# Side-chain swaps in a minibinder for a copper-binding protein

The target was a four-helix bundle copper-binding protein from Bacillales.

Target sequence: MSHEKYKSMITTLHECMTACNHCYDSCLKEDHLEMMRECIRLDRECADICSYFEQALVRGTPYVSELAALCAKICEDCGNECKKHDHDHCQKCAEACFKCAEECRKLAA

Starting minibinder sequence: GNFRDQKVINQAMDKVDEALLQVVEAGKFSEVKLMAAARIVARLQREMVAEIRGAGDEAEAERIGEVYRRRAKREIERELA

Here is the predicted structure of the unmutated complex.
Amino acid sequence: MSHEKYKSMITTLHECMTACNHCYDSCLKEDHLEMMRECIRLDRECADICSYFEQALVRGTPYVSELAALCAKICEDCGNECKKHDHDHCQKCAEACFKCAEECRKLAA
Amino acid sequence: GNFRDQKVINQAMDKVDEALLQVVEAGKFSEVKLMAAARIVARLQREMVAEIRGAGDEAEAERIGEVYRRRAKREIERELA
């Protein structure tokens, strides 16, 4: 029985997803959307892949390593973009994305 | 939905995931294209589960799963072409 096996990863994915969705929404409310364009795109991508991976983990996917590797790459790229911006929501998103990427890399190894 | 064999549903979901993973393993597509493929798979999986819930038996559910597996492969190939 391994349905509890990924509880920590699932919690991390939820936190990342929440931070990315919040950052996405907050970026759309900024005065200079052009400056936020890549952050907006990567927030959407990161939230989407975190949702995908969580659902796969919950149903017992045989593809944990492969999906974790994809998720780690996207989360790292999102974190790198978000850290460029001074907004509080961007900095918090970057922290969550880097934590998620690190945890994903452990499962990808 | 009343079709409750979660093992059959999960197996169908895994088969559709394989279409994405084949593209990832090829190692030649941009992040933008990989996410386009992932979004196609996620959408098709939602549509597939909704259709499977109307299935009358396991054999019908498995046929629906195979239809969506093939559809995912075609739509991804078209998107990435």
């Amino acid at each position: 029985m391994s349905h509890e096996k990924y509880k920590s990863m699932i919690t991390t994915l939820h936190e990342c997803m929440t931070a990315c969705n919040h950052c996405y929404d907050s970026c759309l409310k900024e005065d200079h959307l052009e400056m936020m364009r890549e952050c907006i795109r990567l927030d959407r991508e990161c939230a989407d892949i975190c949702s995908y991976f969580e659902q796969a983990l919950v149903r017992g996917t045989p593809y944990v390593s492969e999906l974790a590797a994809l998720c780690a790459k996207i989360c790292e790229d999102c974190g790198n973009e978000c850290k460029k911006h001074d907004h509080d929501h961007c900095q918090k998103c970057a922290e969550a994305c880097f934590k998620c990427a690190e945890e994903c890399r452990k499962l990808a190894a | 939905g009343n079709f409750r064999d979660q093992k059959v549903i999960n197996q169908a979901m895994d088969k559709v995931d394989e279409a994405l993973l084949q593209v990832v393993e090829a190692g030649k597509f941009s992040e933008v294209k990989l996410m386009a493929a992932a979004r196609i798979v996620a959408r098709l999986q939602r549509e597939m589960v909704a259709e499977i819930r109307g299935a009358g038996d396991e054999a019908e559910a498995e046929r629906i799963g195979e239809v969506y597996r093939r559809r995912a492969k075609r739509e991804i190939e078209r998107e990435l072409a």

Every structure and every binding outcome described here was predicted by computation, and none was measured.

1. M13E/E31F came out far behind the starting design in the prediction. Met13, on the binder's first helix, had rested against target Arg59. Glu31, on its second helix, had touched target Ile74 and Asp77, close to the negative charges of both Asp77 and Glu45. The variant could not be placed reliably on the target, so there were no new contacts to show which swap was responsible.

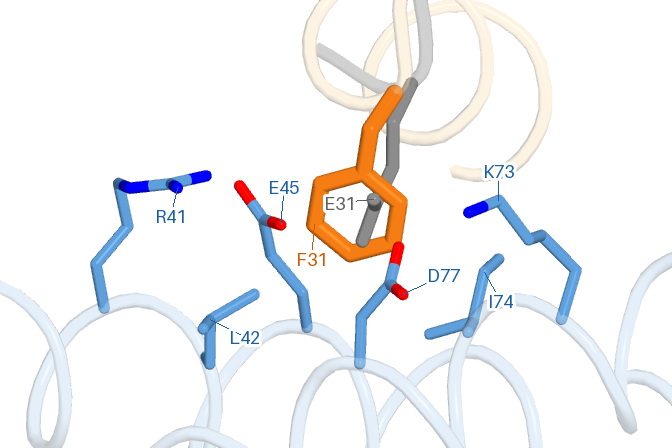
E31F near target Glu45, Ile74 and Asp77, with the old side chain in gray, the new one in orange and target residues in blue. The close-ups each come from a single predicted structure, whose polar contacts are dashed; a bond that most other predictions lack is treated as absent in the text.

2. V32R outperformed the starting design in silico. Val32, on the binder's second helix, had only grazed target Arg41 and Glu45. The longer, positive arginine formed a salt bridge with target Glu38 and lay along Arg41, while binder Val24 gained a contact with target Leu70. The new contacts probably outweighed the cost of bringing two arginines together. This became the best design so far.

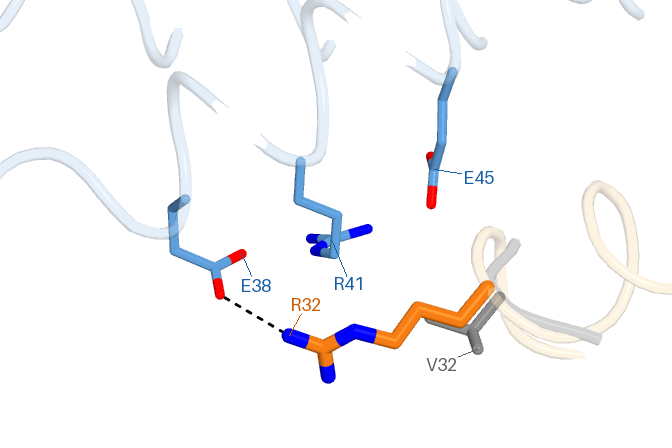
V32R with target Glu38, Arg41 and Glu45.

3. L20I/E31Q was far inferior by the score to the best design so far. Binder Leu20, on the first helix, had touched both Tyr52 and Leu70 of the target, but isoleucine reached only Leu70, and binder Ala42 also lost touch with Tyr52. The binder's new Gln31 shed the like-charge pairings and hydrogen-bonded to target Glu45, which also gained a salt bridge from binder Arg39. Those polar changes looked favorable, making looser packing around target Tyr52 the likelier problem.

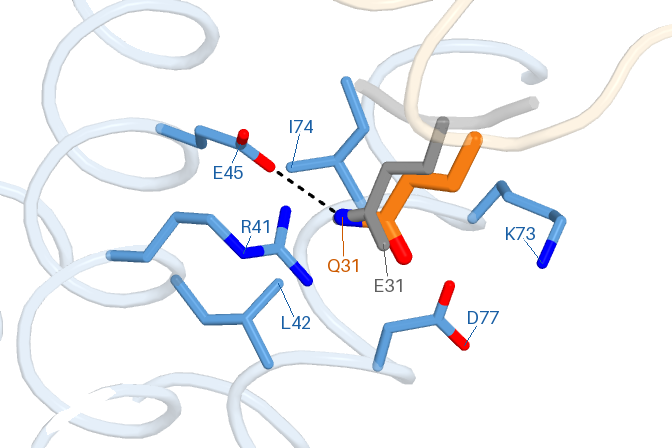
E31Q beside target Glu45, Ile74 and Asp77.

4. E18V/E31Y underperformed badly in silico. On the binder's first helix, Glu18 had hydrogen-bonded to target Tyr63, and valine kept the contact but could not supply the bond. Binder Tyr31 lay against target Lys73 and Asp77, giving up the glutamate's contact with Ile74. Either the missing hydrogen bond or the bulky ring could have done the damage.

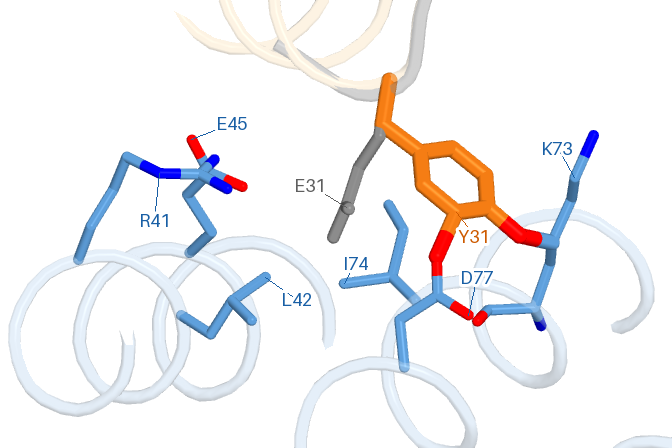
E31Y among target Lys73, Ile74 and Asp77.

5. D17N/E31S was expected to hurt binding severely. Asp17, on the binder's first helix, had made a hydrogen bond to target Tyr52 and a salt bridge to Arg59. Asparagine removed the charge needed for that bridge, while serine removed the binder's acid near target Glu45 and Asp77. No dependable model of the complex emerged, and the two effects could not be separated.

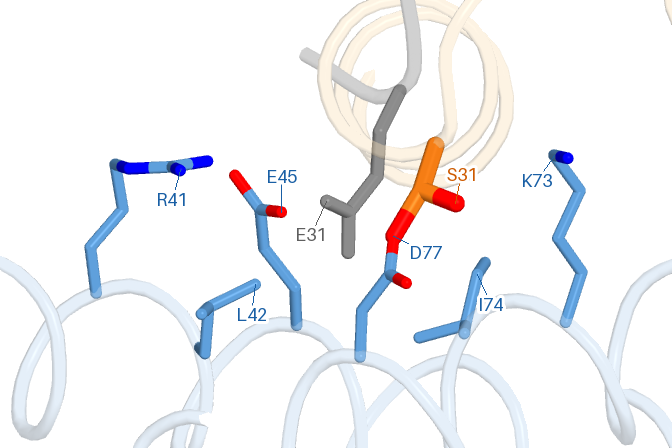
E31S with target Glu45, Ile74 and Asp77.

6. With E18Q/L20I, the binder fell far behind in the prediction, and its position on the target became uncertain. Glutamine could in principle have preserved the hydrogen bond from binder Glu18 to target Tyr63. Suspicion therefore leaned toward the loss of binder Leu20, which had spanned target Tyr52 and Leu70, although L20I was again paired with another swap.

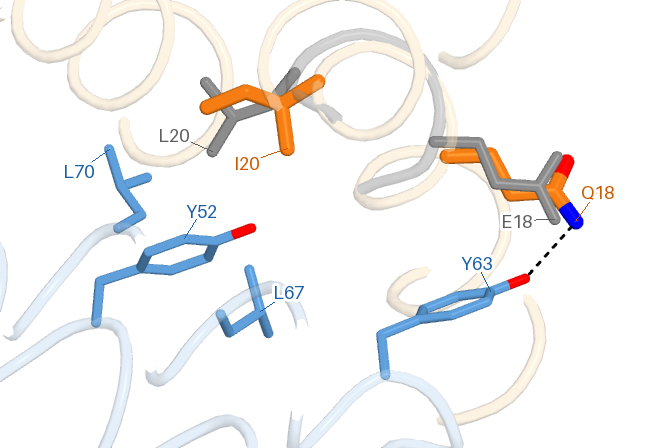
L20I and E18Q with target Tyr52, Tyr63, Leu67 and Leu70.

7. L20V alone was far inferior by the score and left no trustworthy binding arrangement. Valine is hydrophobic like leucine, but it is shorter and, like isoleucine, branches next to the backbone, which suits a helix less well. Binder position 20 seemed to need leucine's particular shape, perhaps to reach target Tyr52 and Leu70 together or to support its own helix.

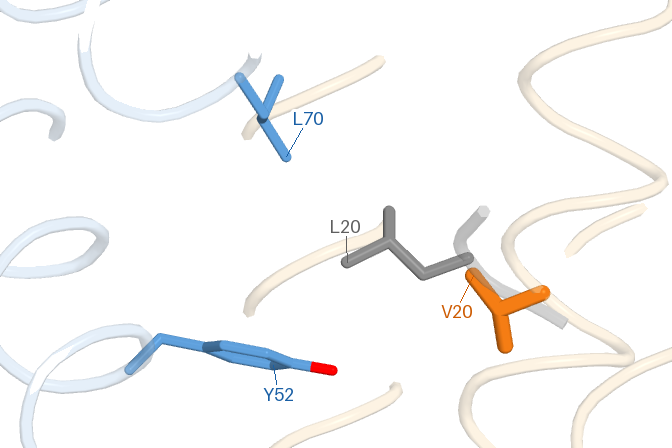
L20V, laid onto the earlier design's pose, beside target Tyr52 and Leu70.

8. R32E/L34V greatly underperformed the best design so far in silico. The first swap put a negative charge where binder Arg32 had paired with the negative target Glu38. The second shortened Leu34, which had reached from the binder's second helix to target Leu70. Repulsion and lost packing were both plausible causes, but the modelled complex was too uncertain to confirm either.

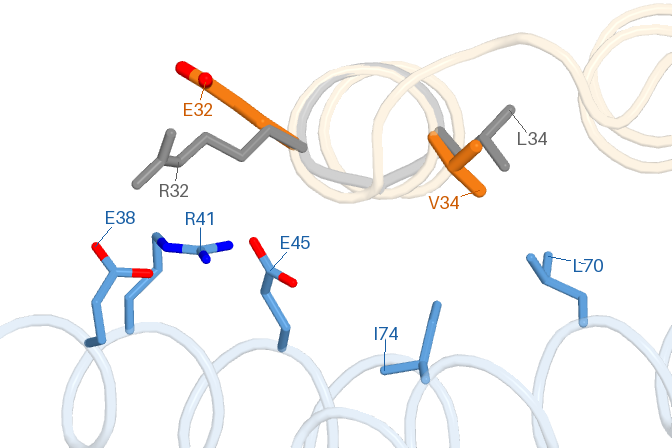
R32E and L34V, overlaid on the earlier design's pose, with target Glu38, Arg41 and Leu70.

9. N10Q came out far behind in the prediction, with no clear placement on the target. Asn10, on the binder's first helix, had hydrogen-bonded to the backbone of target Arg59. Glutamine carries the same amide one carbon farther out. A backbone partner has little freedom to adjust, so the extra length may have spoiled the geometry, though one bond hardly explained so large a drop.

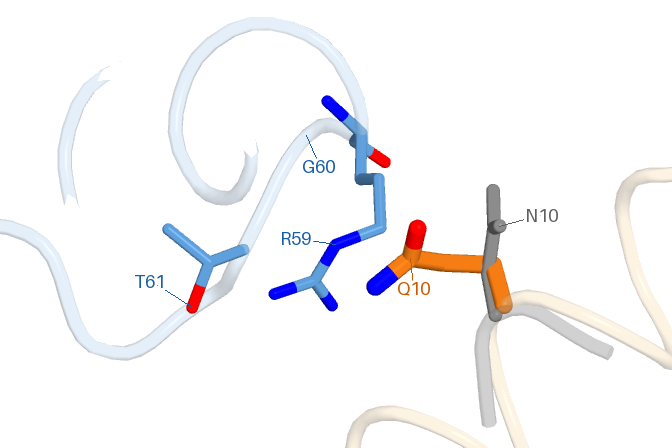
N10Q next to target Arg59, Gly60 and Thr61.

10. L20Y/Q45G was expected to hurt a great deal, and the binder could not be docked convincingly. Tyrosine put a large ring where binder Leu20 had fitted against target Tyr52 and Leu70. Binder Gln45 had only brushed target Tyr52 and Arg59, but a flexible glycine there could have weakened the second helix. Either change might have been enough.

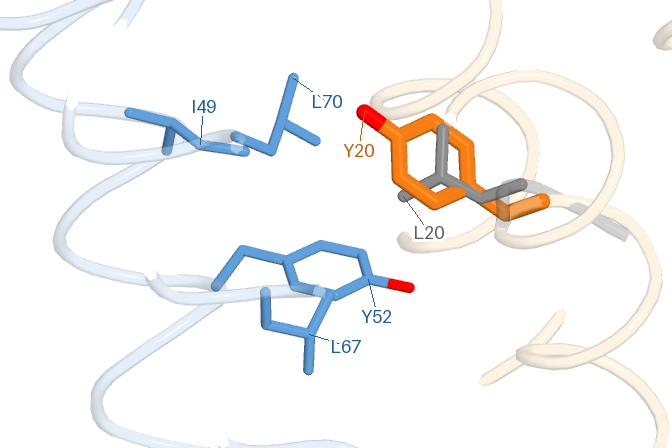
L20Y, laid onto the earlier design's pose, among target Ile49, Tyr52, Leu67 and Leu70.

11. E31H/L34I finished about level with the best design so far in the prediction and was not kept. Binder His31 hydrogen-bonded to target Asp77 and touched Lys73 and Ile74, free of the glutamate's charge conflict. Binder Ile34 preserved the contact with target Leu70, while binder Ala42 slipped away from target Tyr52. Gains and losses may have cancelled, or both swaps may have mattered little.

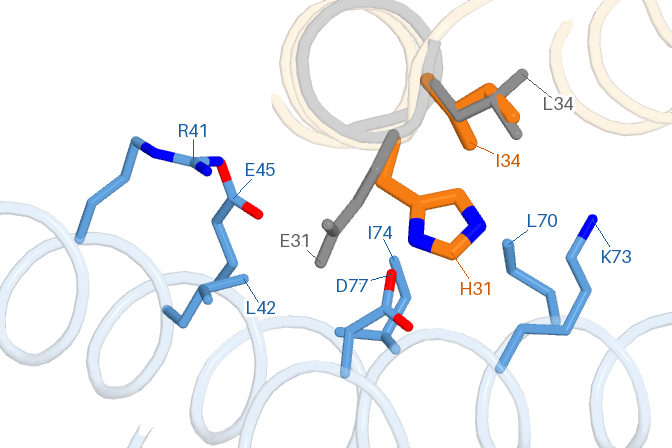
E31H and L34I with target Leu70, Lys73, Ile74 and Asp77.

12. N10D/A38E proved far inferior by the score, and no reliable complex was obtained. Aspartate lacks the amide with which binder Asn10 could donate a hydrogen bond to the backbone of target Arg59. Ala38, on the binder's second helix, had sat against target Tyr52, and glutamate there would probably have pushed a charge into hydrophobic surroundings. Neither swap could be blamed alone.

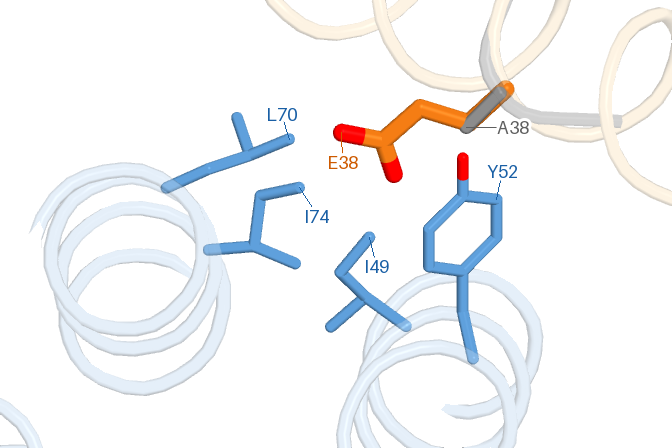
A38E, overlaid on the earlier design's pose, with target Ile49, Tyr52, Leu70 and Ile74.

13. R32V/L34S underperformed heavily in silico and yielded no credible binding mode. Returning binder position 32 to valine removed the partner for target Glu38, and a small, polar serine replaced the leucine that had covered target Leu70. Since the starting design had formed a defined interface with Val32, losing binder Leu34 probably added harm of its own.

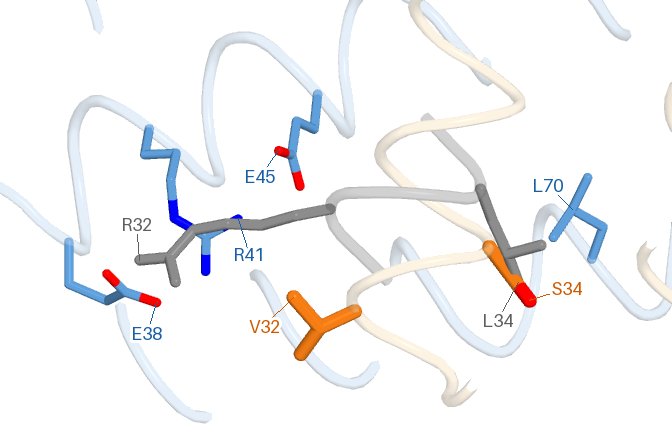
R32V and L34S near target Glu38, Arg41, Glu45 and Leu70.

14. E31S/A38V came out far ahead in the prediction. Binder Ser31 hydrogen-bonded to target Asp77, where glutamate had brought like charges together. Binder Val38 kept alanine's contact with target Tyr52 and also reached Ile49. Nearby, binder Leu34 gained target Lys73 and Ile74, and binder Met35 gained target Asp48. The backbone hydrogen bond from binder Asn10 was lost, as was the contact of binder Val24 with target Leu70. Charge relief and fuller packing may together have seated the second helix better, but E31S had also been part of the poor result in round 5, so the credit belonged to the pair. Both swaps joined V32R in the best design so far.

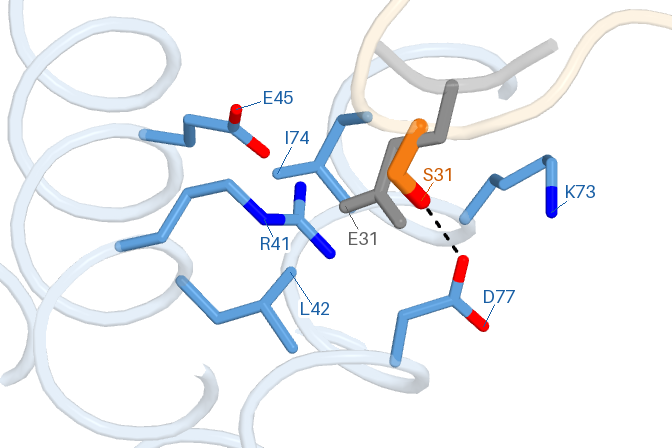
E31S facing target Glu45, Lys73, Ile74 and Asp77.

15. E18Y made essentially no difference by the score and was left out. In the best design so far, binder Glu18 touched target Tyr63 without a hydrogen bond, and tyrosine did the same. Binder Ala26 picked up target Lys73, binder Asp17 lost its packing against target Tyr52, and binder Glu25 was no longer close to the charge of target Glu66. The ring apparently offered no net advantage.

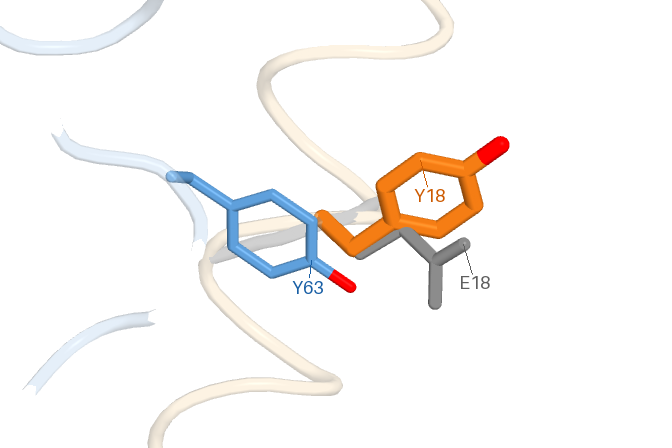
E18Y beside target Tyr63.

16. S31K/V38Y was expected to hurt sharply, and the prediction did not settle on a bound arrangement. Binder Ser31 had bonded to target Asp77, and binder Val38 had nestled against target Ile49 and Tyr52. Although lysine's charge might have suited the nearby target acids, both replacements were much larger, so crowding at one or both sites was a reasonable guess.

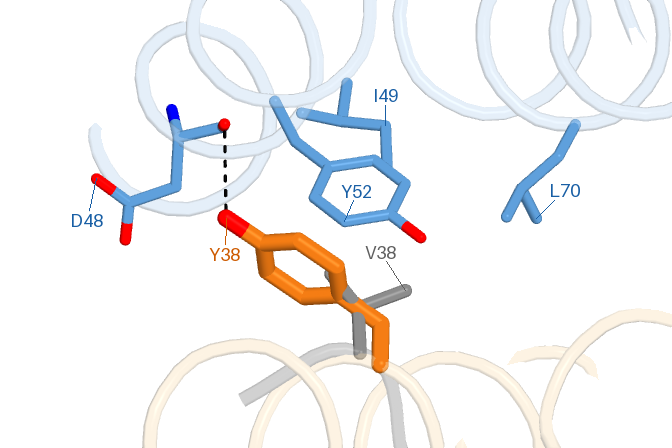
V38Y with target Asp48, Ile49, Tyr52 and Leu70.

17. D17L/E25F outperformed the best design so far in silico. Binder Leu17 gave up aspartate's hydrogen bond to target Tyr52 and salt bridge to Arg59, and settled among target Tyr52, Tyr63 and Leu67. Farther along the first helix, Phe25 replaced an acid close to target Glu66 with a ring lying against Glu66 and Ala69. New hydrogen bonds linked binder Asp14 to target Thr61 and binder Gln45 to target Tyr52, while binder Leu21 and Val41 lost contact with target Leu67 and Tyr52, respectively. Broader hydrophobic coverage and less repulsion probably explained the gain, though neither swap was tested alone. Both were carried forward.

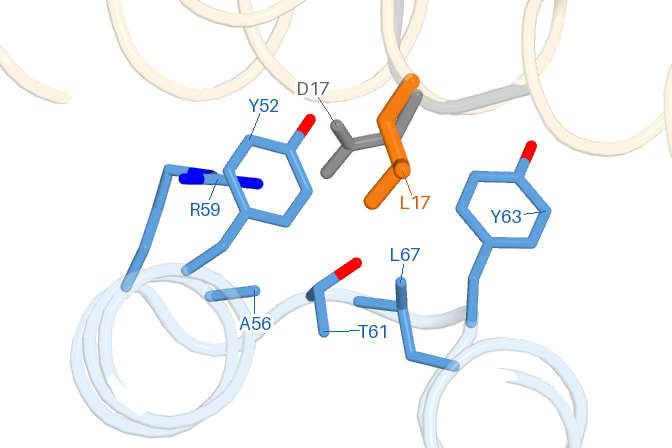
D17L among target Tyr52, Arg59, Tyr63 and Leu67.

18. R39D roughly tied with the best design so far in the prediction and was not adopted. Arg39, on the binder's second helix, had formed a salt bridge with target Asp48, and aspartate put two negative charges side by side instead. The contacts suggested a penalty and did not explain the tie. Water may have screened this pair enough to make it unimportant.

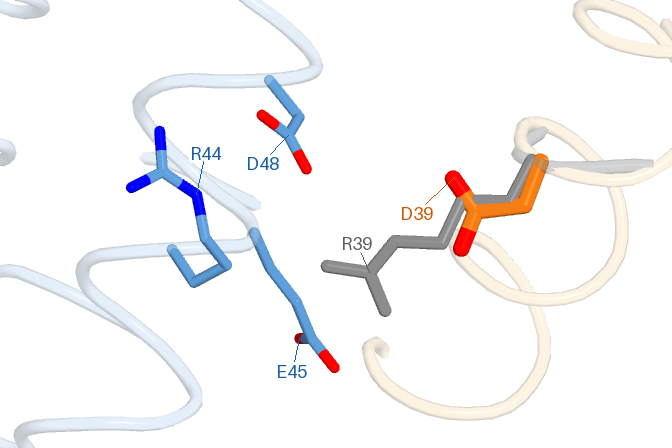
R39D near target Arg44, Glu45 and Asp48.

19. F25K/S30W was far inferior by the score. Binder Lys25 found no lasting partner where phenylalanine had covered target Glu66 and Ala69. Ser30, in a binder loop, had scarcely reached target Lys73, whereas tryptophan spread over Ala69, Leu70 and Lys73. However, binder Ser31 lost its hold on target Asp77, and binder Leu34 lost target Lys73. The large ring may have displaced useful neighbors, but its effect could not be separated from the loss of binder Phe25.

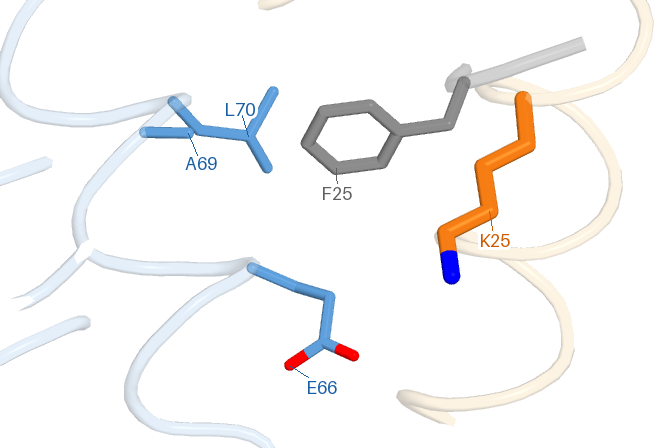
F25K with target Glu66, Ala69 and Leu70.

The best design overall came from round 17 and carried D17L/E25F/E31S/V32R/A38V. It came out far ahead of the start in the prediction, with a confidently modelled interface.

Final sequence: GNFRDQKVINQAMDKVLEALLQVVFAGKFSSRKLMAAVRIVARLQREMVAEIRGAGDEAEAERIGEVYRRRAKREIERELA

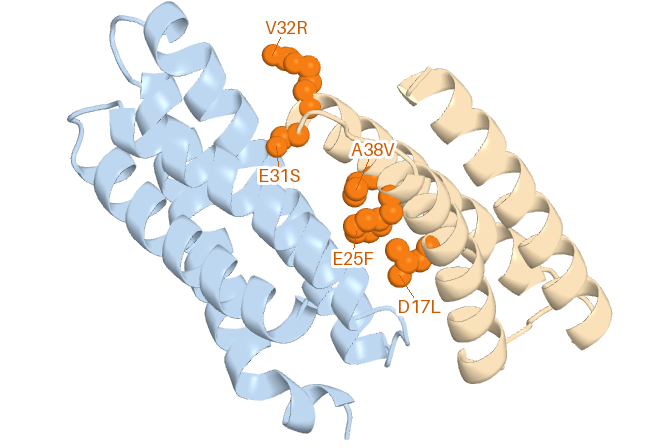
The whole final complex, with the target in pale blue, the binder in pale orange and side chains that differ from the start as orange spheres.

Against this target, the predictions favored a hydrophobic center built from both binder helices. Binder Leu17, Leu21, Leu34, Met35, Val38 and Ala42 covered target Ile49, Tyr52, Tyr63, Leu67, Leu70 and Ile74, and binder Phe25 extended that surface to target Glu66 and Ala69. Shape appeared to matter, with a compact valine favored at binder position 38 and leucine or isoleucine tolerated at 34. Leucine was also preferred at 20, even though it was not among the final design's direct contacts.

Around that center, the predictions favored well-matched polar groups on the binder: a small, neutral Ser31 for target Asp77, a positive Arg32 for target Glu38, and asparagine at position 10 beside target Arg59. Binder Asp14 bonded to target Arg59 and Thr61, and binder Glu18 and Gln45 to target Tyr63 and Tyr52, respectively. Binder position 18 also accepted tyrosine, and the charge at 39 made little difference.

The clearest things to avoid in the binder, as judged in silico, were shortening Leu20 and lengthening Asn10. Paired swaps argued more tentatively against bulky side chains at 30 and 31, a charged or large residue at 38, a smaller one at 34, and acids facing the target's own acids at 25, 31 and 32.